# Mutating a nanobody against zebrafish Lrrc39

The target was leucine-rich repeat-containing protein 39 (Lrrc39) from Danio rerio, and the nanobody was modelled against a patch of its loops. All effects on binding described here, like the structures behind them, were computed rather than measured.

Target sequence: MTGVTVCCGTVNSIKALWETRIKKTKDDLKKEKEQKDRRAVGRLTGAWEDRIILAKLKEKIVTEEGRVILRIEKEEWKTLPPALVQLSQIQEWQLHRIGLQRIPRFISSFQSLIVLDLSRNSVTEIPKEIGKLTRLRELLLSYNRVSYVPEELGCCENLEKLELAMNRDLDELPTQLSNLKKLSHLDLSMNQFTTIPDCVVNLPSLEWLDMGSNILETLPDNIHRMEKLHTLWLPRNELEYLPDNISRMKSLDTLVLSKNKLRDIPPLMEGMSNLRFVNFRDNPLTYDVTLPDLNEDVEEEENDREMFGREFMNFYIQEARKRGSQNFTSVLNVMLEGVSETA

Starting nanobody, numbered sequentially rather than by an antibody scheme: EVQVVESGGGLVQPGGSLRLSCAASGFTFSRYSYAMAWYRQAPGNQHERVAIITSGGSTNYADSVKGRFTISRDNAKNTGYLQMNSLKSEDTAVYYCAARYWGEGYRPEYDYWGQGTQVTVSS

Predicted starting complex, target first:
């Protein structure tokens, strides 16, 4: 894992960083001495300790463009203290690489939360109290250890973005997730999903889905119910076939299927007029086709995916149709013997 | 070095049962860090994924074996199992155990394959 601070690279940037850390360390030591002195005066109430903790937390609050943000980065906070509840007006938590192990149950007190960004921590559980956060628009938990998503997340009626990439034991979602009527962005990449869950297919507003680097073998036949989906990332799965209904995904602009086990391309995909970027690289497609038109004509309309884009897809489909017509008797014999042979 | 070794194959009558085992060595599988799958290959056919079990315990099966086969694992023994009931002649194949490990960072897969165990279903 590379440290972000190393990327700056200038002597002045490094000095500024060190001077900030030195100042923070001195401030912390001063506060620790003051706390010790108060304890020696007498067994004062927990109110003094809460004030000290609260003061540390207030130093982490910033205001940007009218939003009150709690920002902690690269400082160890395995748990968050209950005194934090006294700052319930916070609208964003931006807590990165702090080693956080739990989202506190008192999260429900933060009724003004719009963004909860806990990326790159050690969170194992999303508490059911998350469902009380009806203003929440973004929940970002990528690079954690979440293995279970509570059904109460479906109560976050304003949620627009959910990121759960690299929660390596995550393999299912609650059916109530389909209640998220505004969810437009869902990242489930680098997990252990074996299918696209029905609740994901039933999300009415989903525009962007990443399920790359999972263990998908098939896609659901009803995938076309995702009527607003324009971007679908499925690289590095084990897909062997695409359902014919994928051709009915009229909003689909970007479809990445690289590094799968696909044998064929459904012929009706030729009619997907909105599909601009499609990537079939590193799939064991049945026919080995040479693309002379891509070698000669593509450079004037080039983008990063020209060889594996829409022109390749259409050419492959046409060649497969042509060769299938010429080999009708052979295909009929295989079909009469059943589907035990795949070539 | 990681190795997985299958055992438990053999000859069985139609309608019979077999239990395949997949023993891991050279690396301790954590139930939170790997998926285990069974593949099969009959002569002249491609590999077919028969069953998979995730670290969270979710399972998925090929349609041809649903209701007849059950995948499981025992993390204490570093061993996975495939219970095959109501066997048919179409189930005759070499069965392979495979393990896929999700490492820290973006290392989505390691594939470890056994050498295979023969299952023959004949009258």
């Amino acid at each position: 894992m590379t440290g972000v601070t190393v990327c700056c690279g200038t002597v002045n940037s490094i000095k500024a960083l060190w001077e900030t850390r030195i100042k923070k360390t001195k401030d912390d030591l001063k506060k620790e001495k003051e706390q010790k002195d108060r304890r020696a005066v007498g067994r004062l109430t927990g109110a003094w300790e809460d004030r000290i903790i609260l003061a540390k937390l207030k130093e982490k609050i910033v205001t940007e463009e009218g939003r009150v943000i709690l920002r902690i980065e690269k400082e160890e906070w395995k748990t968050l203290p209950p005194a934090l509840v006294q700052l319930s007006q916070i609208q964003e938590w931006q807590l990165h690489r702090i080693g956080l192990q739990r989202i506190p149950r008192f999260i429900s007190s933060f009724q003004s939360l719009i963004v909860l960004d806990l990326s790159r921590n050690s969170v194992t559980e999303i508490p059911k109290e998350i469902g009380k956060l009806t203003r929440l628009r973004e929940l970002l938990l990528s690079y954690n250890r979440v293995s279970y998503v509570p059904e109460e997340l479906g109560c976050c009626e304003n949620l627009e973005k959910l990121e759960l990439a690299m929660n390596r034991d995550l393999d299912e979602l609650p059916t109530q997730l389909s209640n998220l009527k505004k969810l437009s962005h869902l990242d489930l990449s680098m997990n252990q999903f074996t299918t696209i869950p029905d609740c994901v297919v039933n999300l009415p507003s989903l525009e962007w889905l990443d399920m790359g680097s999972n263990i998908l073998e098939t896609l659901p036949d009803n995938i076309h119910r995702m009527e607003k989906l324009h971007t679908l990332w499925l690289p590095r799965n084990e897909l062997e076939y695409l359902p014919d209904n994928i051709s009915r995904m009229k909003s689909l602009d970007t479809l990445v299927l690289s590094k799968n086990k696909l044998r064929d391309i459904p012929p009706l995909m030729e009619g997907m007029s909105n599909l601009r970027f499609v990537n079939f690289r590193d799939n064991p497609l049945t026919y080995d086709v040479t693309l002379p038109d891509l070698n000669e004509d593509v450079e004037e309309e080039e983008n990063d995916r020209e060889m594996f884009g829409r022109e390749f897809m259409n050419f492959y489909i046409q060649e497969a149709r042509k060769r299938g017509s010429q080999n009708f008797t052979s295909v009929l014999n295989v079909m009469l013997e059943g589907v035990s042979e795949t070539a | 070095e990681v190795q997985v070794v299958e055992s438990g194959g053999g000859l069985v009558q139609p309608g019979g049962s077999l239990r395949l085992s997949c023993a891991a060595s050279g690396f301790t599988f954590s139930r939170y860090s790997y998926a285990m799958a069974w593949y099969r290959q009959a002569p002249g056919n491609q590999h077919e994924r028969v069953a998979i079990i995730t670290s969270g315990g979710s399972t998925n099966y090929a349609d041809s074996v649903k209701g007849r086969f059950t995948i499981s694992r025992d993390n204490a023994k570093n061993t996975g199992y495939l219970q095959m009931n109501s066997l048919k002649s179409e189930d005759t194949a070499v069965y392979y155990c495979a393990a896929r490990y999700w490492g820290e960072g973006y290392r989505p897969e390691y594939d470890y394959w056994g050498q295979g165990t023969q299952v023959t279903v004949s009258s």

At the start, the binder's CDR2 hydrogen-bonded to target Asp169, Asp171 and Gln192, while CDR3 lay against Arg168, Met190 and Ile215. Binder Arg49 and Arg100 formed salt bridges with target Glu238.

## Round 1: A37S and A62P

Neither Ala37 in the binder's CDR1 nor Ala62 in its framework touched the target consistently. With A37S and A62P, predicted binding probably went down.

The new residues also made no lasting contact, but the binder shifted and its Tyr106 lost a hydrogen bond to target Ser213. Any harm was presumably indirect, and the starting design remained the running best.

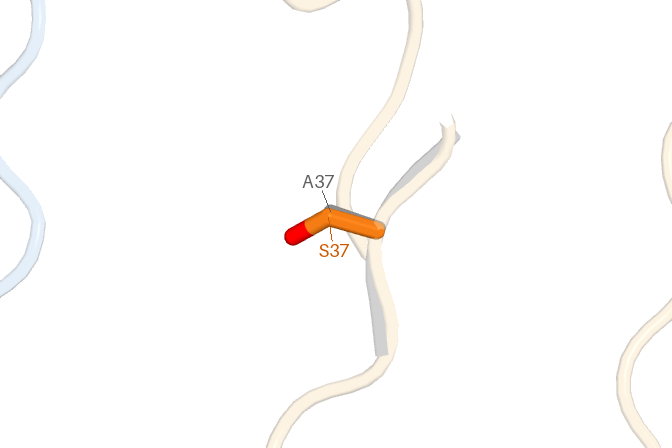
A37S, with no target residue near enough to draw; close-ups show the old side chain in gray, the new in orange and target residues in blue. Here and below, any dashes link polar atoms that lie close in one sampled model; the discussion ignores those that don't recur across predictions.

## Round 2: A62P and G103Y

A62P was paired with G103Y in CDR3, where glycine had grazed target Arg168. Once both were made, the modelled interaction was slightly undermined, and neither was kept.

Tyr103 still only grazed Arg168. Binder Tyr106 left target Met190 and Ser213, while binder Arg107 settled against Met190 near target Arg236. Repulsion between those arginines may have contributed.

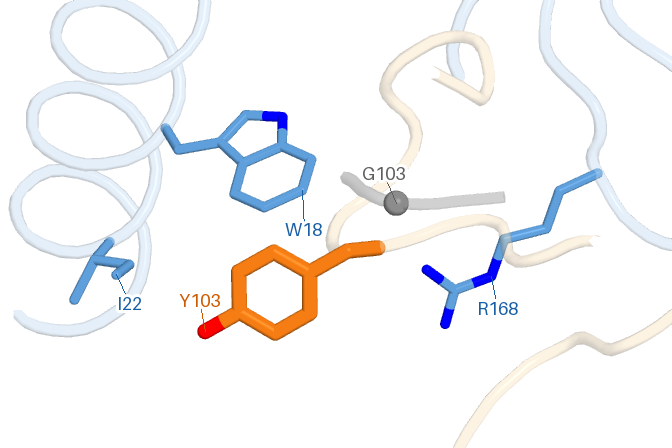
G103Y near target Trp18, Ile22 and Arg168, with the old binder overlaid on the new pose.

## Round 3: A62P and Y101P

Like Ala62, CDR3's Tyr101 had no regular partner on the target. After A62P and Y101P, the predicted interface was plausibly less stable, and the pair was dropped.

The binder could not be placed reliably, so contacts offered no explanation. Proline restricts the backbone and may have distorted CDR3.

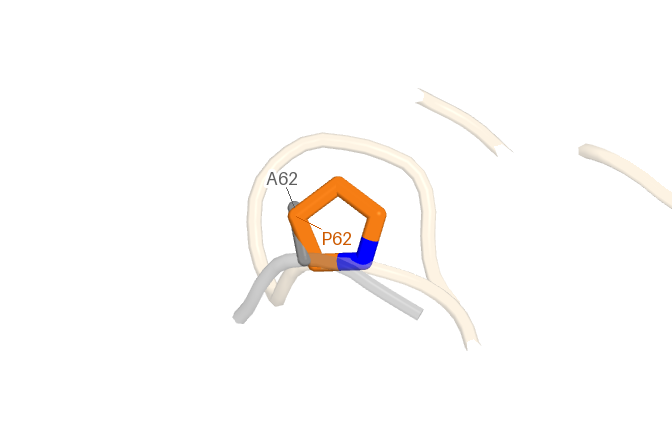
A62P, with no target residue close enough to show.

## Round 4: I52V and A62P

Ile52 in CDR2 rested against target Thr194 and Ile215. For I52V together with the framework mutation A62P, the computed binding verdict was favorable, and both entered the running best.

Val52 kept only the Thr194 contact, Pro62 brushed target Glu217, and binder Tyr106 lost its bond to target Ser213. These contacts did not readily explain the gain, though the smaller valine may have eased crowding.

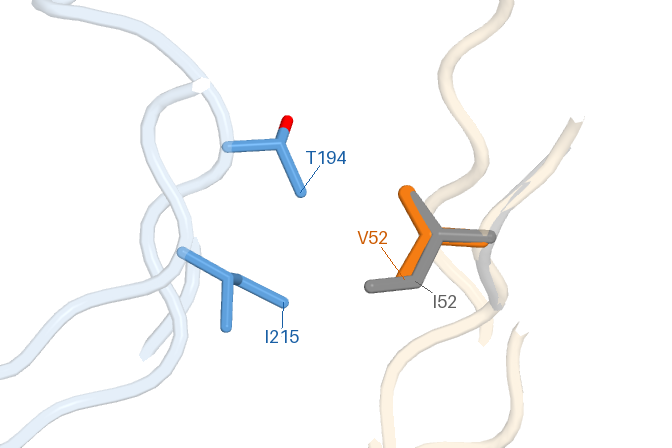
I52V beside target Thr194 and Ile215.

## Round 5: V52I and Y101V

In the running best, Val52 touched target Thr194, and Tyr101 now hydrogen-bonded to target Arg168. The predicted verdict on the V52I and Y101V variant was an impaired binder.

Ile52 regained target Ile215, but Val101, lacking a hydroxyl, lost the bond to Arg168. Either mutation could have been responsible, and neither was retained.

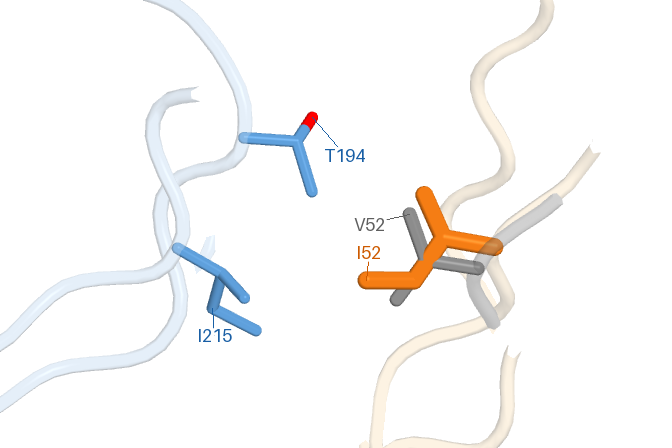
V52I beside target Thr194 and Ile215.

## Round 6: V52I and N60T

CDR2's Val52 and Asn60 both leaned on target Thr194. V52I with N60T was predicted to be a setback and was discarded.

Thr60 hydrogen-bonded to Thr194, while Ile52 touched target Ile215 instead. The new bond may not have repaid the lost packing around Thr194.

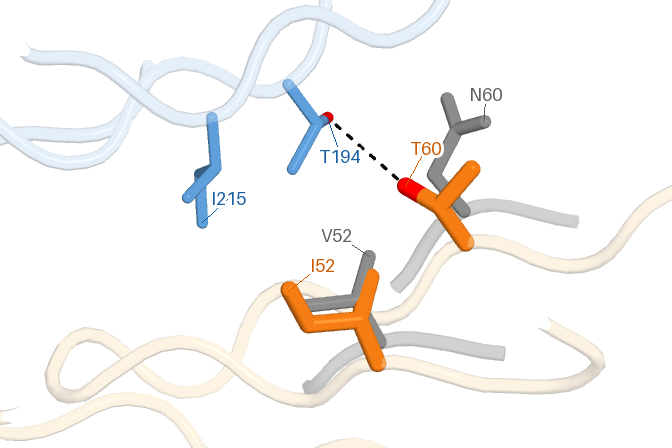
V52I and N60T with target Thr194 and Ile215.

## Round 7: V52I and Y101T

These mutations again replaced binder Val52, against target Thr194, and binder Tyr101, bonded to target Arg168. With V52I and Y101T, predicted binding fell sharply, leaving the running best unchanged.

No dependable arrangement of the complex emerged. Proline, valine and threonine at 101 had all appeared in poorer designs, suggesting that tyrosine supported CDR3, although it was never mutated alone.

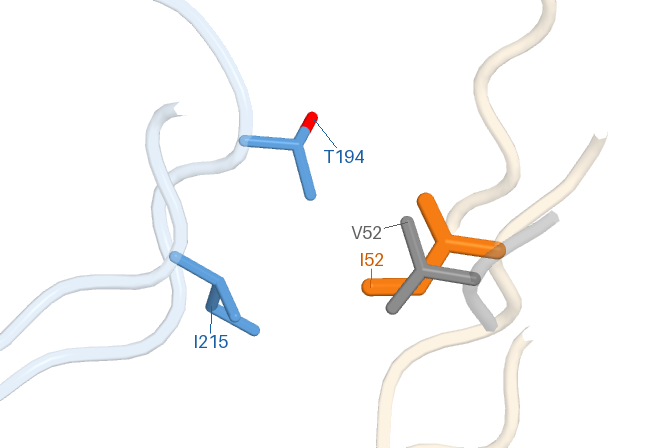
V52I with target Thr194 and Ile215.

## Round 8: V52I and G56S

In CDR2, Gly56 skimmed target Asp171 and Val52 met target Thr194. Once V52I and G56S were made, the computed interaction was undermined, so both were dropped.

Ser56 hydrogen-bonded to Asp171 and Ile52 added target Ile215, but the binder moved and its Ser58 stopped packing against Asp171. The rearrangement may have cost more than the bond supplied.

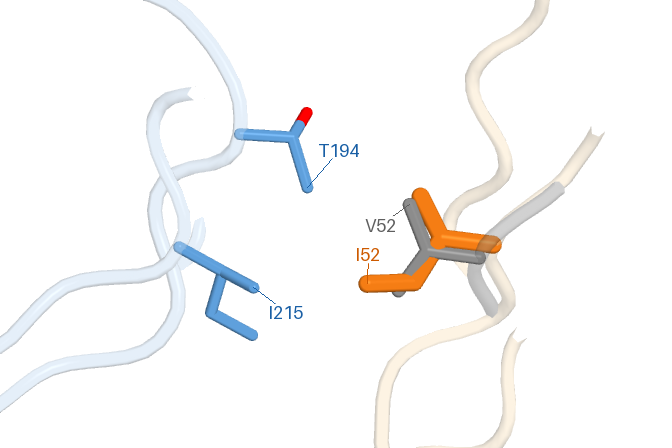
V52I next to target Thr194 and Ile215.

## Round 9: V52I and S55T

CDR2's Ser55 hydrogen-bonded to target Asp169 and Gln192. After S55T, combined with V52I beside target Thr194, the modelled interface was plausibly a little less stable, and the running best stood.

Thr55 kept the Gln192 bonds but merely pressed against Asp169, while Ile52 again reached target Ile215. The lost bond or the bulkier isoleucine could explain the dip.

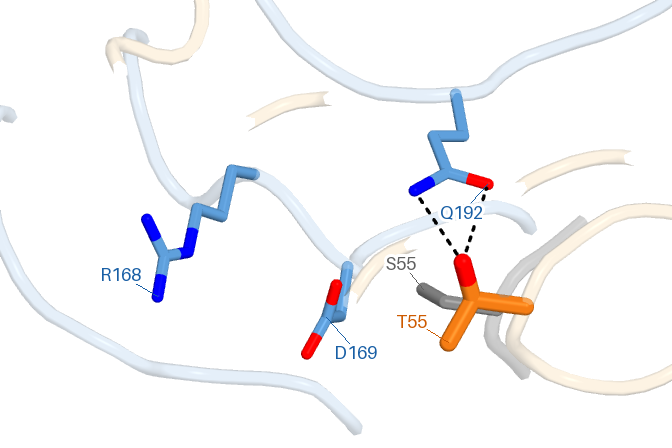
S55T among target Arg168, Asp169 and Gln192.

## Round 10: R31S, Y32G and G56R

CDR1's Arg31 and Tyr32 had no persistent target contacts, and CDR2's Gly56 scarcely reached target Asp171. For R31S, Y32G and G56R, the predicted binding verdict was strongly favorable, and all were carried forward.

Arg56 formed salt bridges with target Asp171 and Glu172, bonded to the Ser147 backbone and lay against Asp169. Binder Glu104 also paired with target Arg168, though binder Ser58 lost its packing against Asp171. A positive charge in this acidic patch probably helped, but Ser31 and Gly32, still without contacts, could have acted indirectly.

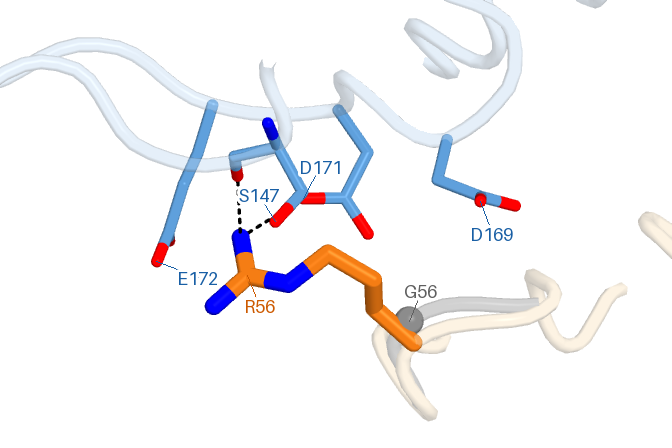
G56R among target Ser147, Asp169, Asp171 and Glu172, with the old binder overlaid on the new pose.

## Round 11: V52I and R56G

Binder Arg56 occupied the acidic patch, and Val52 still met target Thr194. The V52I and R56G variant was computed to be an impaired binder and was set aside.

Ile52 regained target Ile215, Gly56 hardly touched target Asp171, and binder Glu104 lost its salt bridge to target Arg168. This fitted a role for charge at 56 without isolating it.

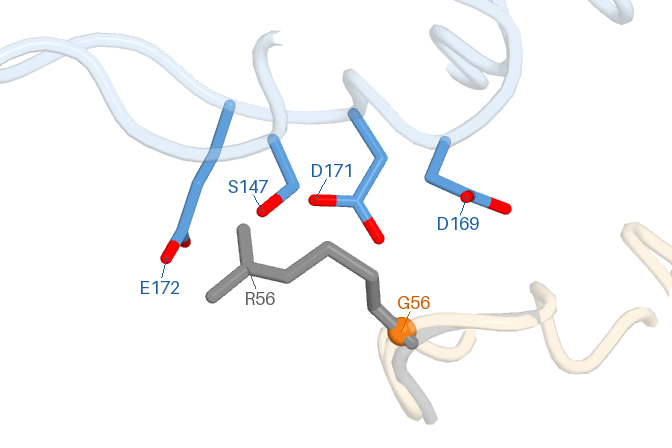
R56G with target Ser147, Asp169, Asp171 and Glu172.

## Round 12: R56K, Y106G and R107W

Binder Arg56 bridged target Asp171 and Glu172. In CDR3, Tyr106 now rested on target Tyr143, and Arg107 sat near target Arg236. Together, R56K, Y106G and R107W were a predicted improvement and gave the new running best.

Lys56 kept arginine's contacts except Glu172. Gly106 brushed target Met166 and Met190, and Trp107 packed against Met190. Exchanging charge repulsion for hydrophobic contact was a likely benefit, though no mutation was tested separately.

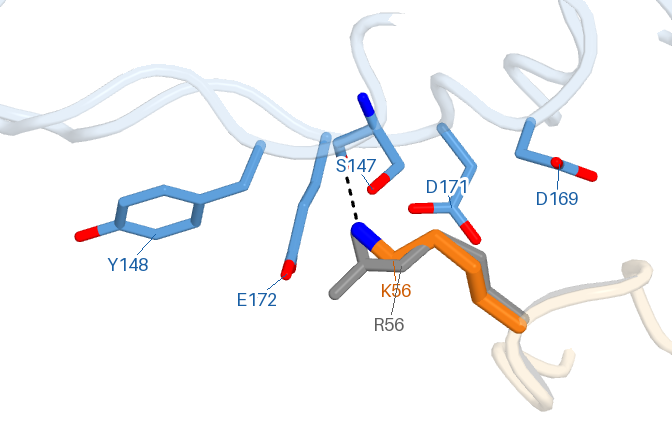
R56K among target Ser147, Tyr148, Asp169, Asp171 and Glu172.

## Round 13: K56W and P108S

Binder Lys56 paired with target Asp171, and CDR3's Pro108 lay against target Met190. With K56W and P108S, expected binding went down, and neither was kept.

Trp56 touched target Arg21, Lys24, Ser147 and Asp169 but could form no salt bridge, and Ser108 lost Met190. The binder shifted, gaining polar contacts elsewhere but bringing its Glu48 near target Glu240. The losses and repulsion apparently outweighed the gains.

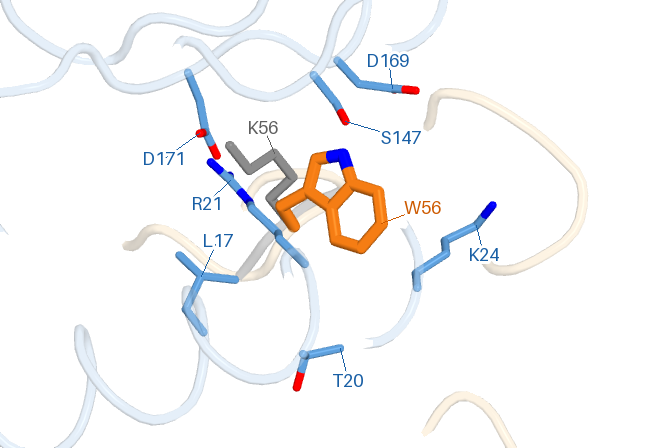
K56W near target Arg21, Lys24, Ser147, Asp169 and Asp171, with the old binder overlaid on the new pose.

## Round 14: W102E and G106F

CDR3's Trp102 nestled against target Arg168, Asn191, Gln192 and Ile215 and bonded to the Asn191 backbone, while Gly106 grazed target Met166 and Met190. W102E with G106F was predicted to be a major setback and was rejected.

The complex could not be modelled with confidence. Replacing a broad ring with an acid near an acidic surface was a plausible cause, though Phe106 might also have disturbed the loop.

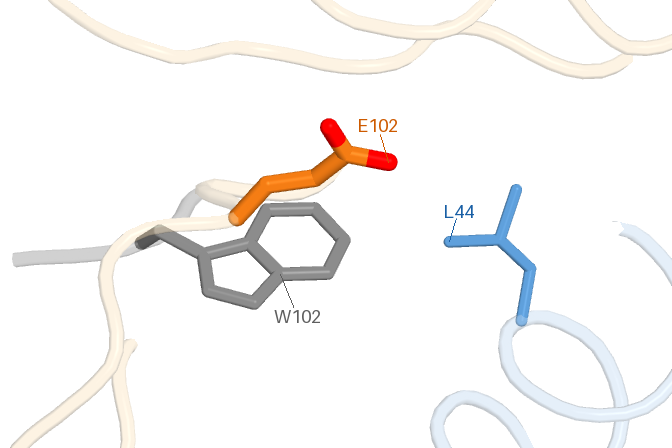
W102E near target Leu44, with the old binder overlaid on the new pose.

## The final design

The overall best came from round 12 and carried R31S, Y32G, I52V, G56K, A62P, Y106G and R107W. It was predicted to bind far better than the start, with a confidently modelled interface.

Final sequence: EVQVVESGGGLVQPGGSLRLSCAASGFTFSSGSYAMAWYRQAPGNQHERVAVITSKGSTNYPDSVKGRFTISRDNAKNTGYLQMNSLKSEDTAVYYCAARYWGEGGWPEYDYWGQGTQVTVSS

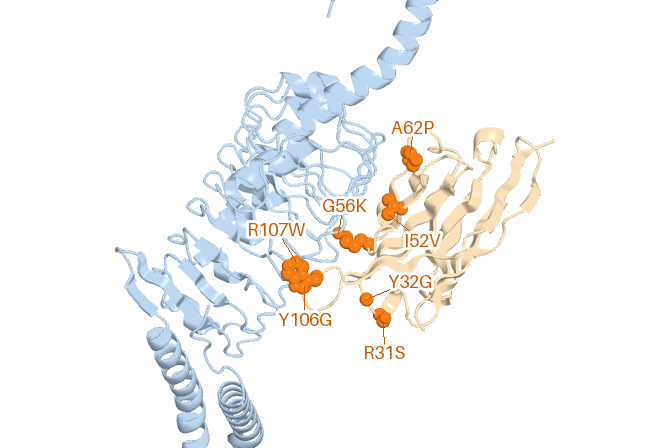
The final complex, with the target pale blue, the binder pale orange and the mutated side chains as orange spheres.

## What the target wants from a binder

The predictions favored a CDR2 suited to the target's acidic patch: lysine or arginine at 56, with small hydroxyl side chains at 54, 55 and 58. They also favored Val52 and Asn60 against target Thr194.

In CDR3, the preferred design kept Tyr101 and Trp102 and set nonpolar Trp107 and Pro108 against target Met190. Binder Tyr39, Arg49 and Arg100 engaged target Glu238 but were never varied.

The predictions disfavored returning to isoleucine at 52, removing the positive charge at 56, and losing the aromatic rings at 101 or 102. Like charges near target Arg236 or Glu240 also looked worth avoiding. Every round combined mutations, so each preference remains an inference.